# Nanobody substitutions against UPF0125 protein EB048_10525

This site on the UPF0125 protein EB048_10525, from a Gammaproteobacteria bacterium, poses a problem of mixed chemistry. A helix displays acidic and neutral polar groups among small hydrophobic ones, while a nearby strand and loops add leucine, proline, isoleucine and arginine. A binder has to cover the nonpolar surface without stripping water from polar groups that it then leaves unpaired.

Target sequence: MMRCAFATALVEWQGEIGLELPDGATAAEALQVARSQIEAQLAGQGVMSSKAWLASWEHAPIGIFGEACERDQILRNGDRVELYRPLAVDPKAARRARAKEAQTEKGRNPLTAKPRKR

Starting nanobody (VHH) sequence: EVQLVESGGGLVQPGGSLRLSCAASGFTFSHYIMSWVRQAPGKGLEWIGRIWGSGFTEYNPSLQSLVTISRDNSKNTLYLQMNSLRAEDTATYYCARVFSLNNDYDYWGQGTTVTVSS

Backbone model:
Amino acid sequence: MMRCAFATALVEWQGEIGLELPDGATAAEALQVARSQIEAQLAGQGVMSSKAWLASWEHAPIGIFGEACERDQILRNGDRVELYRPLAVDPKAARRARAKEAQTEKGRNPLTAKPRKR
Amino acid sequence: EVQLVESGGGLVQPGGSLRLSCAASGFTFSHYIMSWVRQAPGKGLEWIGRIWGSGFTEYNPSLQSLVTISRDNSKNTLYLQMNSLRAEDTATYYCARVFSLNNDYDYWGQGTTVTVSS
């Protein structure tokens, strides 16, 4: 068994929690464990999951200690897995209207929450 | 699209053994914790156990001596070995992808039926 941590700053939940994982666990599996604990907390507060919440867990960028990683990354004891915010479409609809004239440019890089230092 | 297809069910005599298989597709199988769940006729769902991508297993204590869960990540296949079968093991057996460790699953197979009878 390993002790790892999980951190995120999604709209619905911000913080850090400890995880107990079997040796050889992946970042994807850490996300499943972390989601279970956080959803239990949110359900106790009457907060329900949304489609945006589900999409964040399934698709948003992740990292370990501030460095991007793939979901198949094998974790080591003491790793902190971080879930970053997905790409935010900017709230300036006027800018999006102007970008319509230059439609060769695609959206910006995903918004990422800064990882906490250990 | 995610698909889970169970096979290997059928009629077996008391005291017999049976191995069920679950073929997975449409996702990176090795990233996910997988479970076996069963439902006897007229009864609720009973969790059998789960297996992590690493092969680490956790079992329902009441079934632990009767079942073994394994996986072959190179074949995207999940297995359930059952031994010393009794009439009470008659059920539909499902493989499921873990959504949270609170017995919550986002994808299920259609199930394979095991009947234990003389």
């Amino acid at each position: 068994m390993m002790r790892c941590a999980f951190a995120t700053a999604l709209v619905e939940w911000q913080g850090e929690i400890g995880l107990e994982l079997p040796d050889g666990a992946t970042a994807a599996e850490a996300l499943q464990v972390a989601r279970s604990q956080i959803e239990a907390q949110l359900a106790g507060q009457g907060v329900m999951s949304s489609k945006a919440w589900l999409a964040s867990w399934e698709h948003a960028p992740i990292g370990i200690f501030g460095e991007a990683c793939e979901r198949d990354q094998i974790l080591r004891n003491g790793d902190r897995v971080e879930l970053y915010r997905p790409l935010a479409v900017d709230p300036k609809a006027a800018r999006r209207a102007r970008a319509k004239e230059a439609q060769t440019e695609k959206g910006r890089n995903p918004l990422t929450a800064k990882p906490r230092k250990r | 699209e995610v698909q889970l297809v169970e096979s290997g069910g059928g009629l077996v005599q008391p005291g017999g053994s049976l191995r069920l298989s679950c073929a997975a597709s449409g996702f990176t199988f090795s990233h996910y914790i997988m479970s076996w769940v069963r439902q006897a006729p007229g009864k609720g769902l009973e969790w059998i156990g789960r297996i992590w991508g690493s092969g680490f297993t956790e079992y329902n204590p009441s079934l632990q001596s009767l079942v073994t869960i394994s996986r072959d990540n190179s074949k995207n296949t999940l297995y359930l070995q059952m031994n010393s079968l009794r009439a009470e093991d008659t059920a539909t057996y499902y493989c499921a992808r873990v959504f949270s460790l609170n017995n919550d699953y986002d994808y299920w197979g259609q199930g394979t039926t095991v009947t234990v009878s003389s």

The structures and binding effects described here all come from prediction rather than measurement. Residues are numbered sequentially along each chain, not by an antibody scheme. Every substitution is in the nanobody, and each mutant is built on and compared with the current lead, which at first is the starting design.

## 1. I33K

I33K, in CDR1, is predicted to bind much more weakly. The nanobody's Ile33 rests against Glu29 and Gln32 of the target helix and has a backbone hydrogen bond with the latter. With lysine, no reliable complex emerges. A positive charge might seem a good match for target Glu29, but the likely cost is losing a branched hydrophobic surface and partly burying an amine.

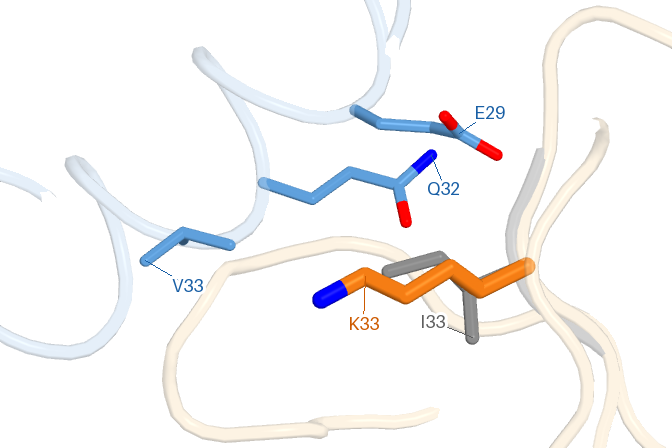
I33K is laid onto the lead's pose beside target Glu29, Gln32 and Val33, with the old side chain gray, the new one orange and target residues blue. Here and below, any dashes link polar atoms that lie close in one sampled model; the description keeps to bonds found in a majority of the models.

## 2. S54L

Much weaker binding is predicted for S54L in CDR2. The nanobody's small, polar Ser54 sits against Gly24 in a target loop, whereas the leucine mutant cannot be placed with confidence. Leucine's branched, wholly nonpolar end may fit poorly beside the exposed loop backbone.

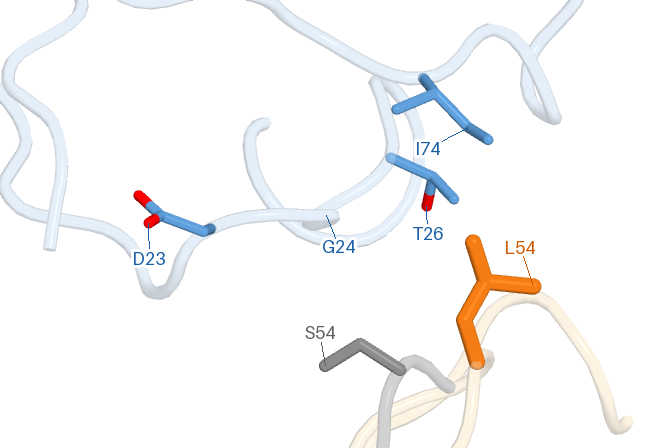
S54L is shown with target Asp23, Gly24, Thr26 and Ile74.

## 3. H31W

The CDR1 mutant H31W is predicted to bind more weakly. Histidine touches target Ala28, Arg71 and Asp72, and tryptophan keeps the alanine and arginine contacts but loses the aspartate. The pose shifts, with effects in CDR3: Phe99 leaves target Leu54 and gains target Ser36 and Glu39, while the nanobody's Leu101 loses its backbone hydrogen bond to that serine. The larger ring seems to displace the binder without adding useful contact of its own.

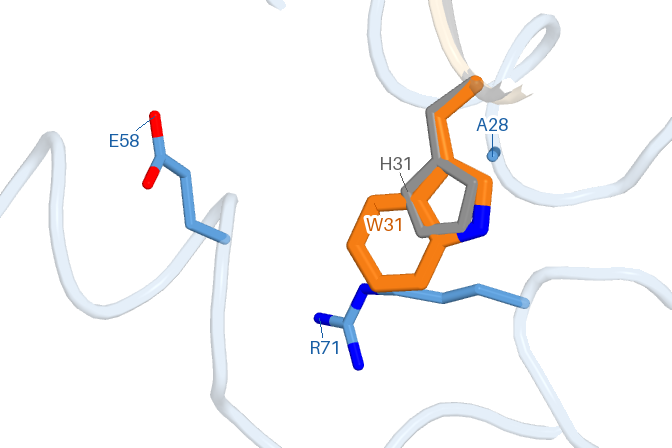
H31W appears near target Ala28, Glu58 and Arg71, with the old binder laid onto the new pose.

## 4. I33H

With I33H, the nanobody is predicted to bind far more weakly. No dependable pose shows what replaces isoleucine's contacts with target Glu29 and Gln32. Histidine and lysine differ greatly in shape, yet both are polar and both fare badly, suggesting that this CDR1 position needs a compact hydrophobic group against the carbon stems of those target side chains.

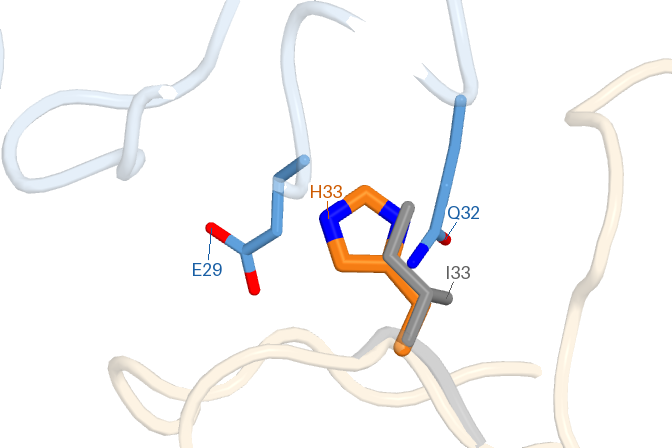
I33H is laid onto the lead's pose beside target Glu29 and Gln32.

## 5. V98D

V98D, in CDR3, is predicted to bind more weakly. Valine only grazes target Gln32, while aspartate makes a backbone hydrogen bond with it. In the shifted pose, the nanobody's Arg97 forms a salt bridge with target Glu58, and its Tyr32 and Ser100 meet target Ala28 and Arg35, respectively. Its Ser54, however, leaves target Gly24. The added contacts do not explain the decline, which may reflect the cost of desolvating a carboxylate.

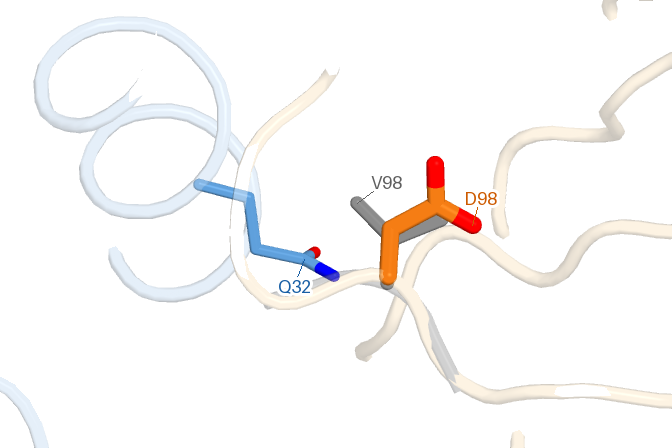
V98D is shown at target Gln32, with the old binder laid onto the new pose.

## 6. F56E

The prediction for F56E, in CDR2, is much weaker binding. The nanobody's Phe56 lies against target Pro22, a common pairing of aromatic and proline rings, and the mutant has no trustworthy bound arrangement. Glutamate removes that flat surface and may also be repelled by nearby target Asp23.

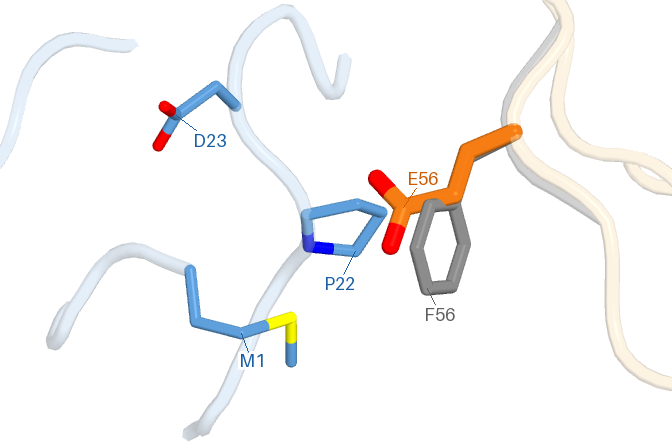
F56E is laid onto the lead's pose near target Met1, Pro22 and Asp23.

## 7. S100Y

S100Y, in CDR3, is predicted to bind far more weakly. The original serine fits against Ser36 on the target helix, but with tyrosine the complex cannot be modelled reliably. A plausible reading is that CDR3 passes too close to the helix here to admit a large ring.

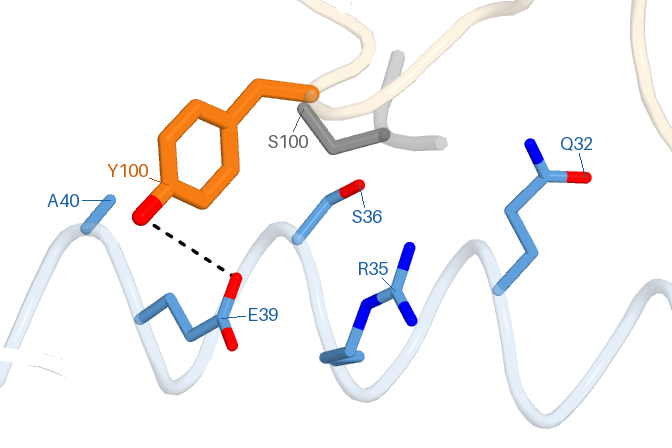
S100Y is shown with target Gln32, Arg35, Ser36, Glu39 and Ala40.

## 8. F56L

Weaker binding is predicted for F56L. Leucine makes only glancing contact with target Pro22, and as the pose moves, the nanobody's Ser54 loses target Gly24. The penalty is smaller than with glutamate, but hydrophobicity alone appears insufficient. The side chain probably also needs the reach or flatness to cover the proline.

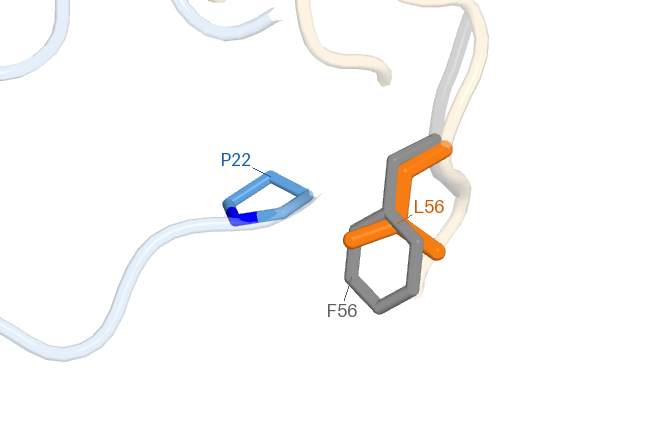
F56L appears beside target Pro22, with the old binder laid onto the new pose.

## 9. F99Y

F99Y, in CDR3, is predicted to bind more tightly and becomes the current lead. Phenylalanine leans on target Arg35 and Leu54. In a shifted pose, tyrosine leaves the leucine, keeps the arginine and adds a backbone hydrogen bond to it, and both touches and hydrogen-bonds to target Glu39. The nanobody's Leu101 gives up its backbone bond to target Ser36. A phenolic hydroxyl is a good donor to a carboxylate, which probably makes the exchange worthwhile.

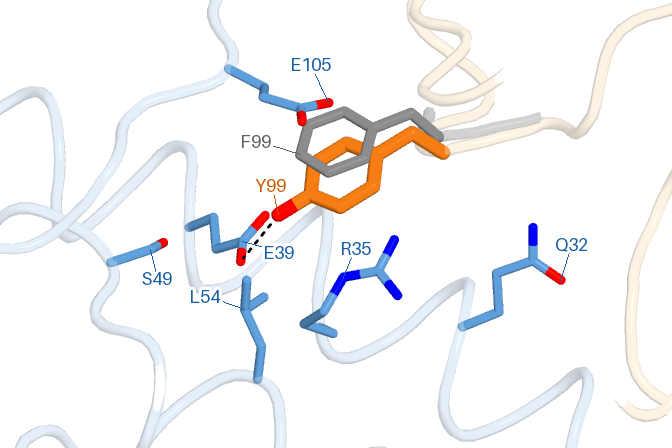
F99Y is shown among target Gln32, Arg35, Glu39 and Leu54, with the old binder laid onto the new pose.

## 10. F56R

The F56R mutant is predicted to bind about as tightly as the current lead, which keeps phenylalanine. Arginine preserves the contact with target Pro22, perhaps because its long stem and planar guanidinium can stand in for a ring. Elsewhere the pose trades contacts: the nanobody's Tyr32 gains target Gln32, its Trp52 loses target Val33, and its Tyr99 moves from target Arg35 to Ser36.

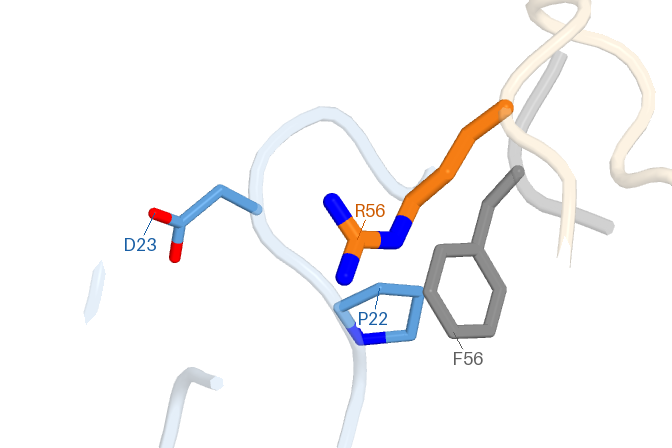
F56R is shown with target Pro22 and Asp23.

## 11. G53S/Y105F

Together, G53S in CDR2 and Y105F in CDR3 give tighter predicted binding, and both enter the current lead. Serine retains glycine's backbone hydrogen bond to target Glu29, and either ring at nanobody position 105 only brushes target Arg108. The pose adjusts, bringing the nanobody's Ile33 against target Glu29 and its Trp52 against target Ala25, contacts also seen in the starting design. The benefit may therefore come indirectly from better seating, and neither substitution can be credited alone.

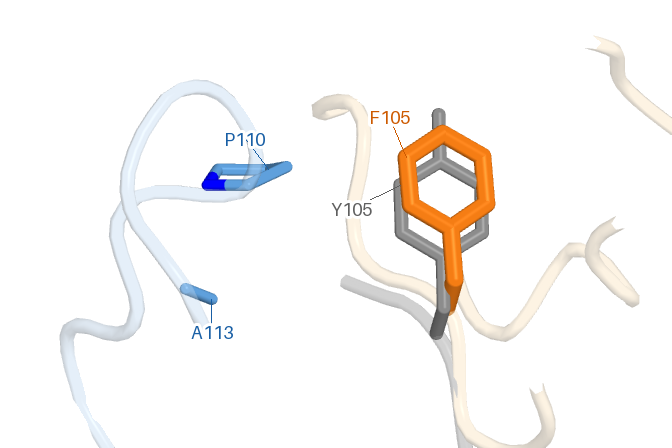
Y105F is shown with target Pro110 and Ala113.

## 12. S54R

Tighter binding is predicted for S54R, which is carried forward. Where serine touched target Gly24, arginine extends to target Thr26 and Ile74. With the accompanying shift, the nanobody's Tyr32 meets target Gln32, and its Tyr99 exchanges its interactions with target Arg35 for contact and a backbone hydrogen bond with target Ser36.

Arginine makes no salt bridge here, so reach may matter more than charge pairing. Unlike the leucine tried on the starting design, it can offer a flexible hydrocarbon stem while leaving a polar tip in water.

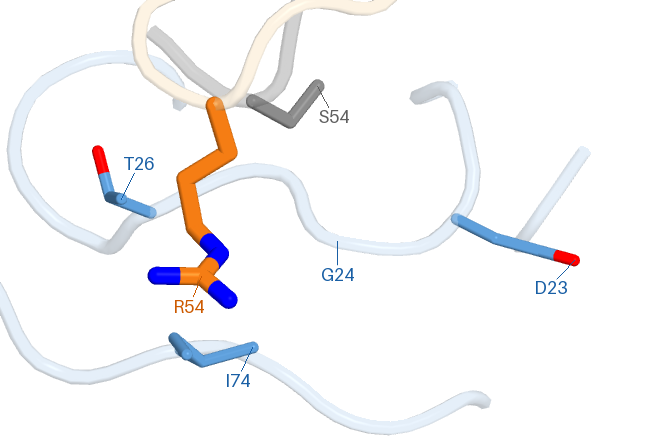
S54R is shown with target Asp23, Gly24, Thr26 and Ile74.

## 13. H31W/Y99F

H31W/Y99F is predicted to bind much more weakly. Tryptophan touches target Ala28 and Arg71, just as histidine does in the current lead. Phenylalanine returns to target Arg35 and Leu54, giving up tyrosine's hydrogen bonds with target Ser36 and Glu39, and the shift separates the nanobody's Tyr32 from target Gln32. Each incoming residue was the less favored choice in an earlier single comparison, so both may contribute.

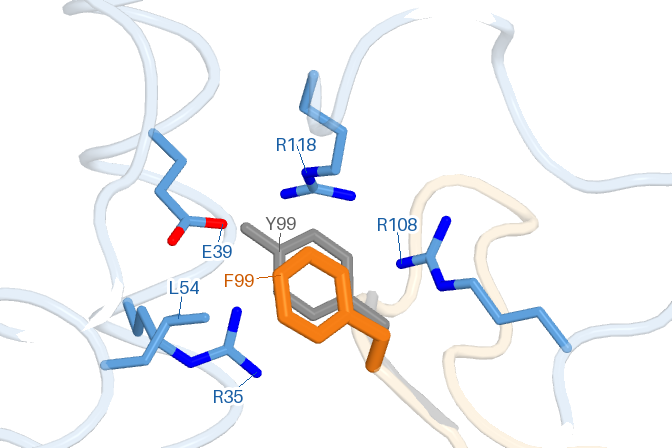
Y99F appears with target Arg35, Glu39, Leu54, Arg108 and Arg118, with the old binder laid onto the new pose.

## 14. F56W/L101G

For F56W/L101G, predicted binding is far weaker. In the current lead, Phe56 covers target Pro22 and Leu101 covers target Val33, but the mutant yields no credible pose. Glycine removes a hydrophobic side chain and may loosen CDR3, while tryptophan may be too bulky for its place in CDR2. Their effects cannot be separated.

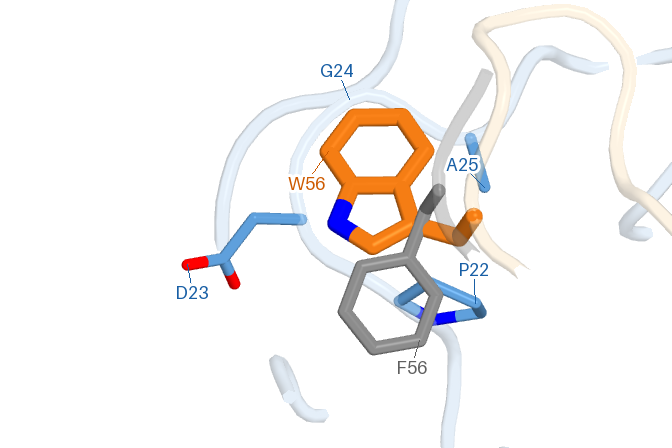
F56W is shown with target Pro22, Asp23, Gly24 and Ala25.

## 15. H31W/Y99I

The H31W/Y99I mutant is predicted to bind much more weakly. Tryptophan again keeps target Ala28 and Arg71. Isoleucine preserves the backbone hydrogen bond to target Ser36, but no longer lies against that residue and has no hydroxyl for target Glu39. As the pose moves, the nanobody's Tyr32, Arg54 and Leu101 lose target Gln32, Thr26 and Val33, respectively. The losses span all the CDRs and cannot be assigned to either substitution alone.

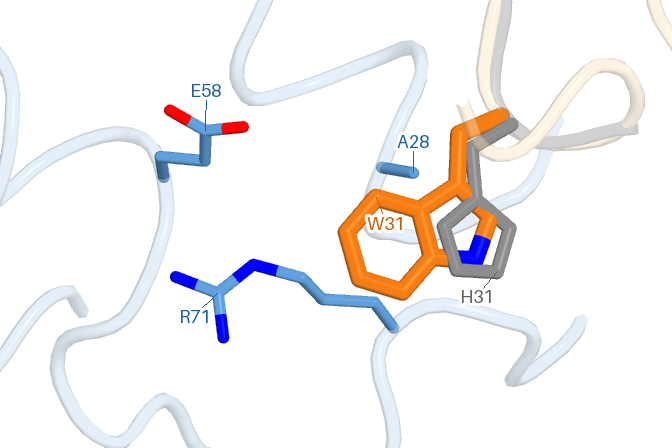
H31W is shown near target Ala28, Glu58 and Arg71, with the old binder laid onto the new pose.

## 16. W52M

W52M, in CDR2, is predicted to bind far more weakly. Tryptophan spans the target's strand, loop and helix, touching Leu21, Pro22, Ala25, Glu29 and Val33. Methionine misses target Leu21 and Val33, and the altered pose pulls the nanobody's Phe56 off target Pro22. A new hydrogen bond from its Ser53 to target Glu29 does not compensate. A slender, flexible chain apparently cannot replace the broad indole.

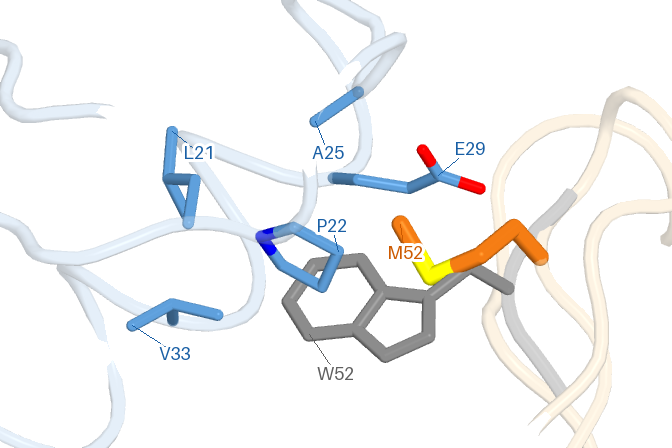
W52M is shown with target Leu21, Pro22, Ala25, Glu29 and Val33.

## 17. I33K

Made on the current lead, I33K is again predicted to bind much more weakly. Isoleucine still sits against target Glu29 and Gln32, and lysine again leaves the complex without a reliable structure. The substitutions acquired elsewhere seem not to relax the preference for a nonpolar residue here.

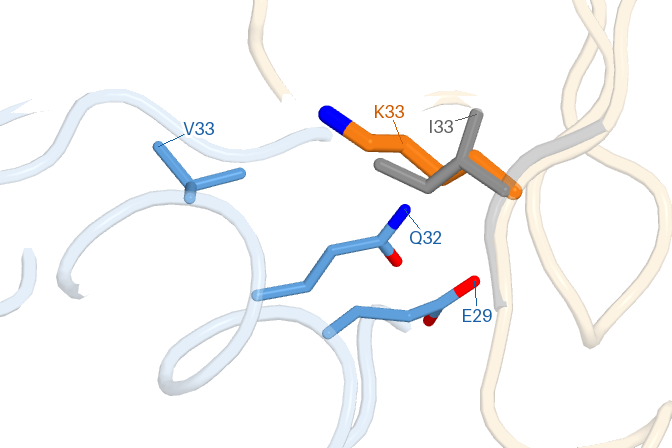
I33K is laid onto the lead's pose beside target Glu29, Gln32 and Val33.

## 18. S53K

Far weaker binding is predicted for S53K. Lysine keeps the backbone hydrogen bond to target Glu29 and adds a salt bridge with target Asp72. The nanobody's Tyr99 also gains contact with target Glu39, but its Arg54 loses target Thr26. These changes do not readily explain so large a decline. Crowding or repulsion between the adjacent lysine and arginine may outweigh the salt bridge.

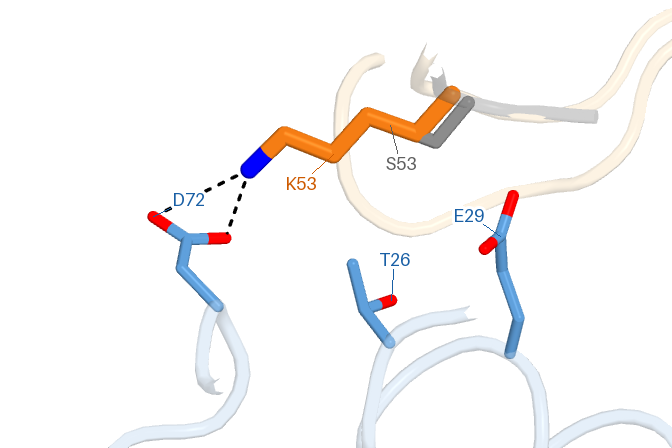
S53K is shown with target Thr26, Glu29 and Asp72.

## The resulting design and the target's preferences

The best design is mutant 12, which carries G53S/S54R/F99Y/Y105F. It is predicted to bind much more tightly than the starting nanobody, and its interface is modelled with confidence.

Final sequence: EVQLVESGGGLVQPGGSLRLSCAASGFTFSHYIMSWVRQAPGKGLEWIGRIWSRGFTEYNPSLQSLVTISRDNSKNTLYLQMNSLRAEDTATYYCARVYSLNNDFDYWGQGTTVTVSS

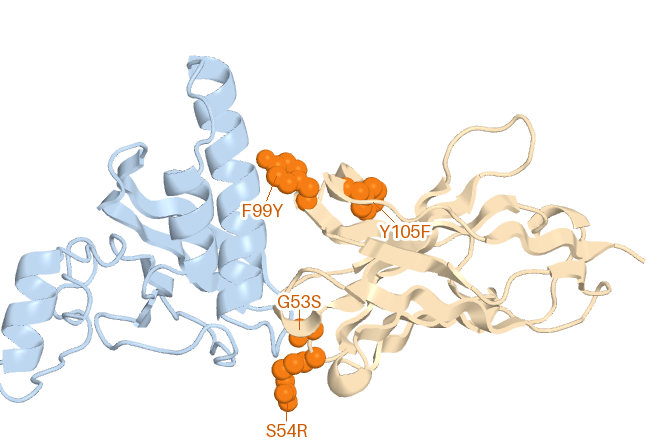
The whole final complex is shown with the target pale blue, the nanobody pale orange and the side chains of G53S/S54R/F99Y/Y105F as orange spheres.

The predictions favor a hydrophobic center with a specific shape. The nanobody's Trp52 supplies a broad ring across the patch between target Leu21 and Val33, and its Ile33 sets a compact nonpolar group against target Glu29 and Gln32. Its position 56 needs to reach target Pro22, which phenylalanine and arginine do about equally well. Its Leu101 also covers target Val33, although that position is never varied alone.

Around this center, the predictions favor nanobody side chains that combine contact surface with a polar group: Tyr99 to hydrogen-bond with target Glu39, Arg54 to reach target Thr26 and Ile74, and histidine over tryptophan at position 31. Backbone hydrogen bonds tie the CDRs to target Glu29, Gln32 and Ser36. The nanobody's Ser53 and Phe105 are supported only as a pair.

The choices predicted to weaken binding are lysine or histidine at nanobody position 33, methionine at 52, lysine at 53, leucine at 54, glutamate or leucine at 56, aspartate at 98 and tyrosine at 100. A new salt bridge is not reason enough to accept a substitution, since the mutants that gain one are both predicted to bind more weakly. On this surface, the predictions favor keeping the close nonpolar fit and adding polar contacts where they leave it intact.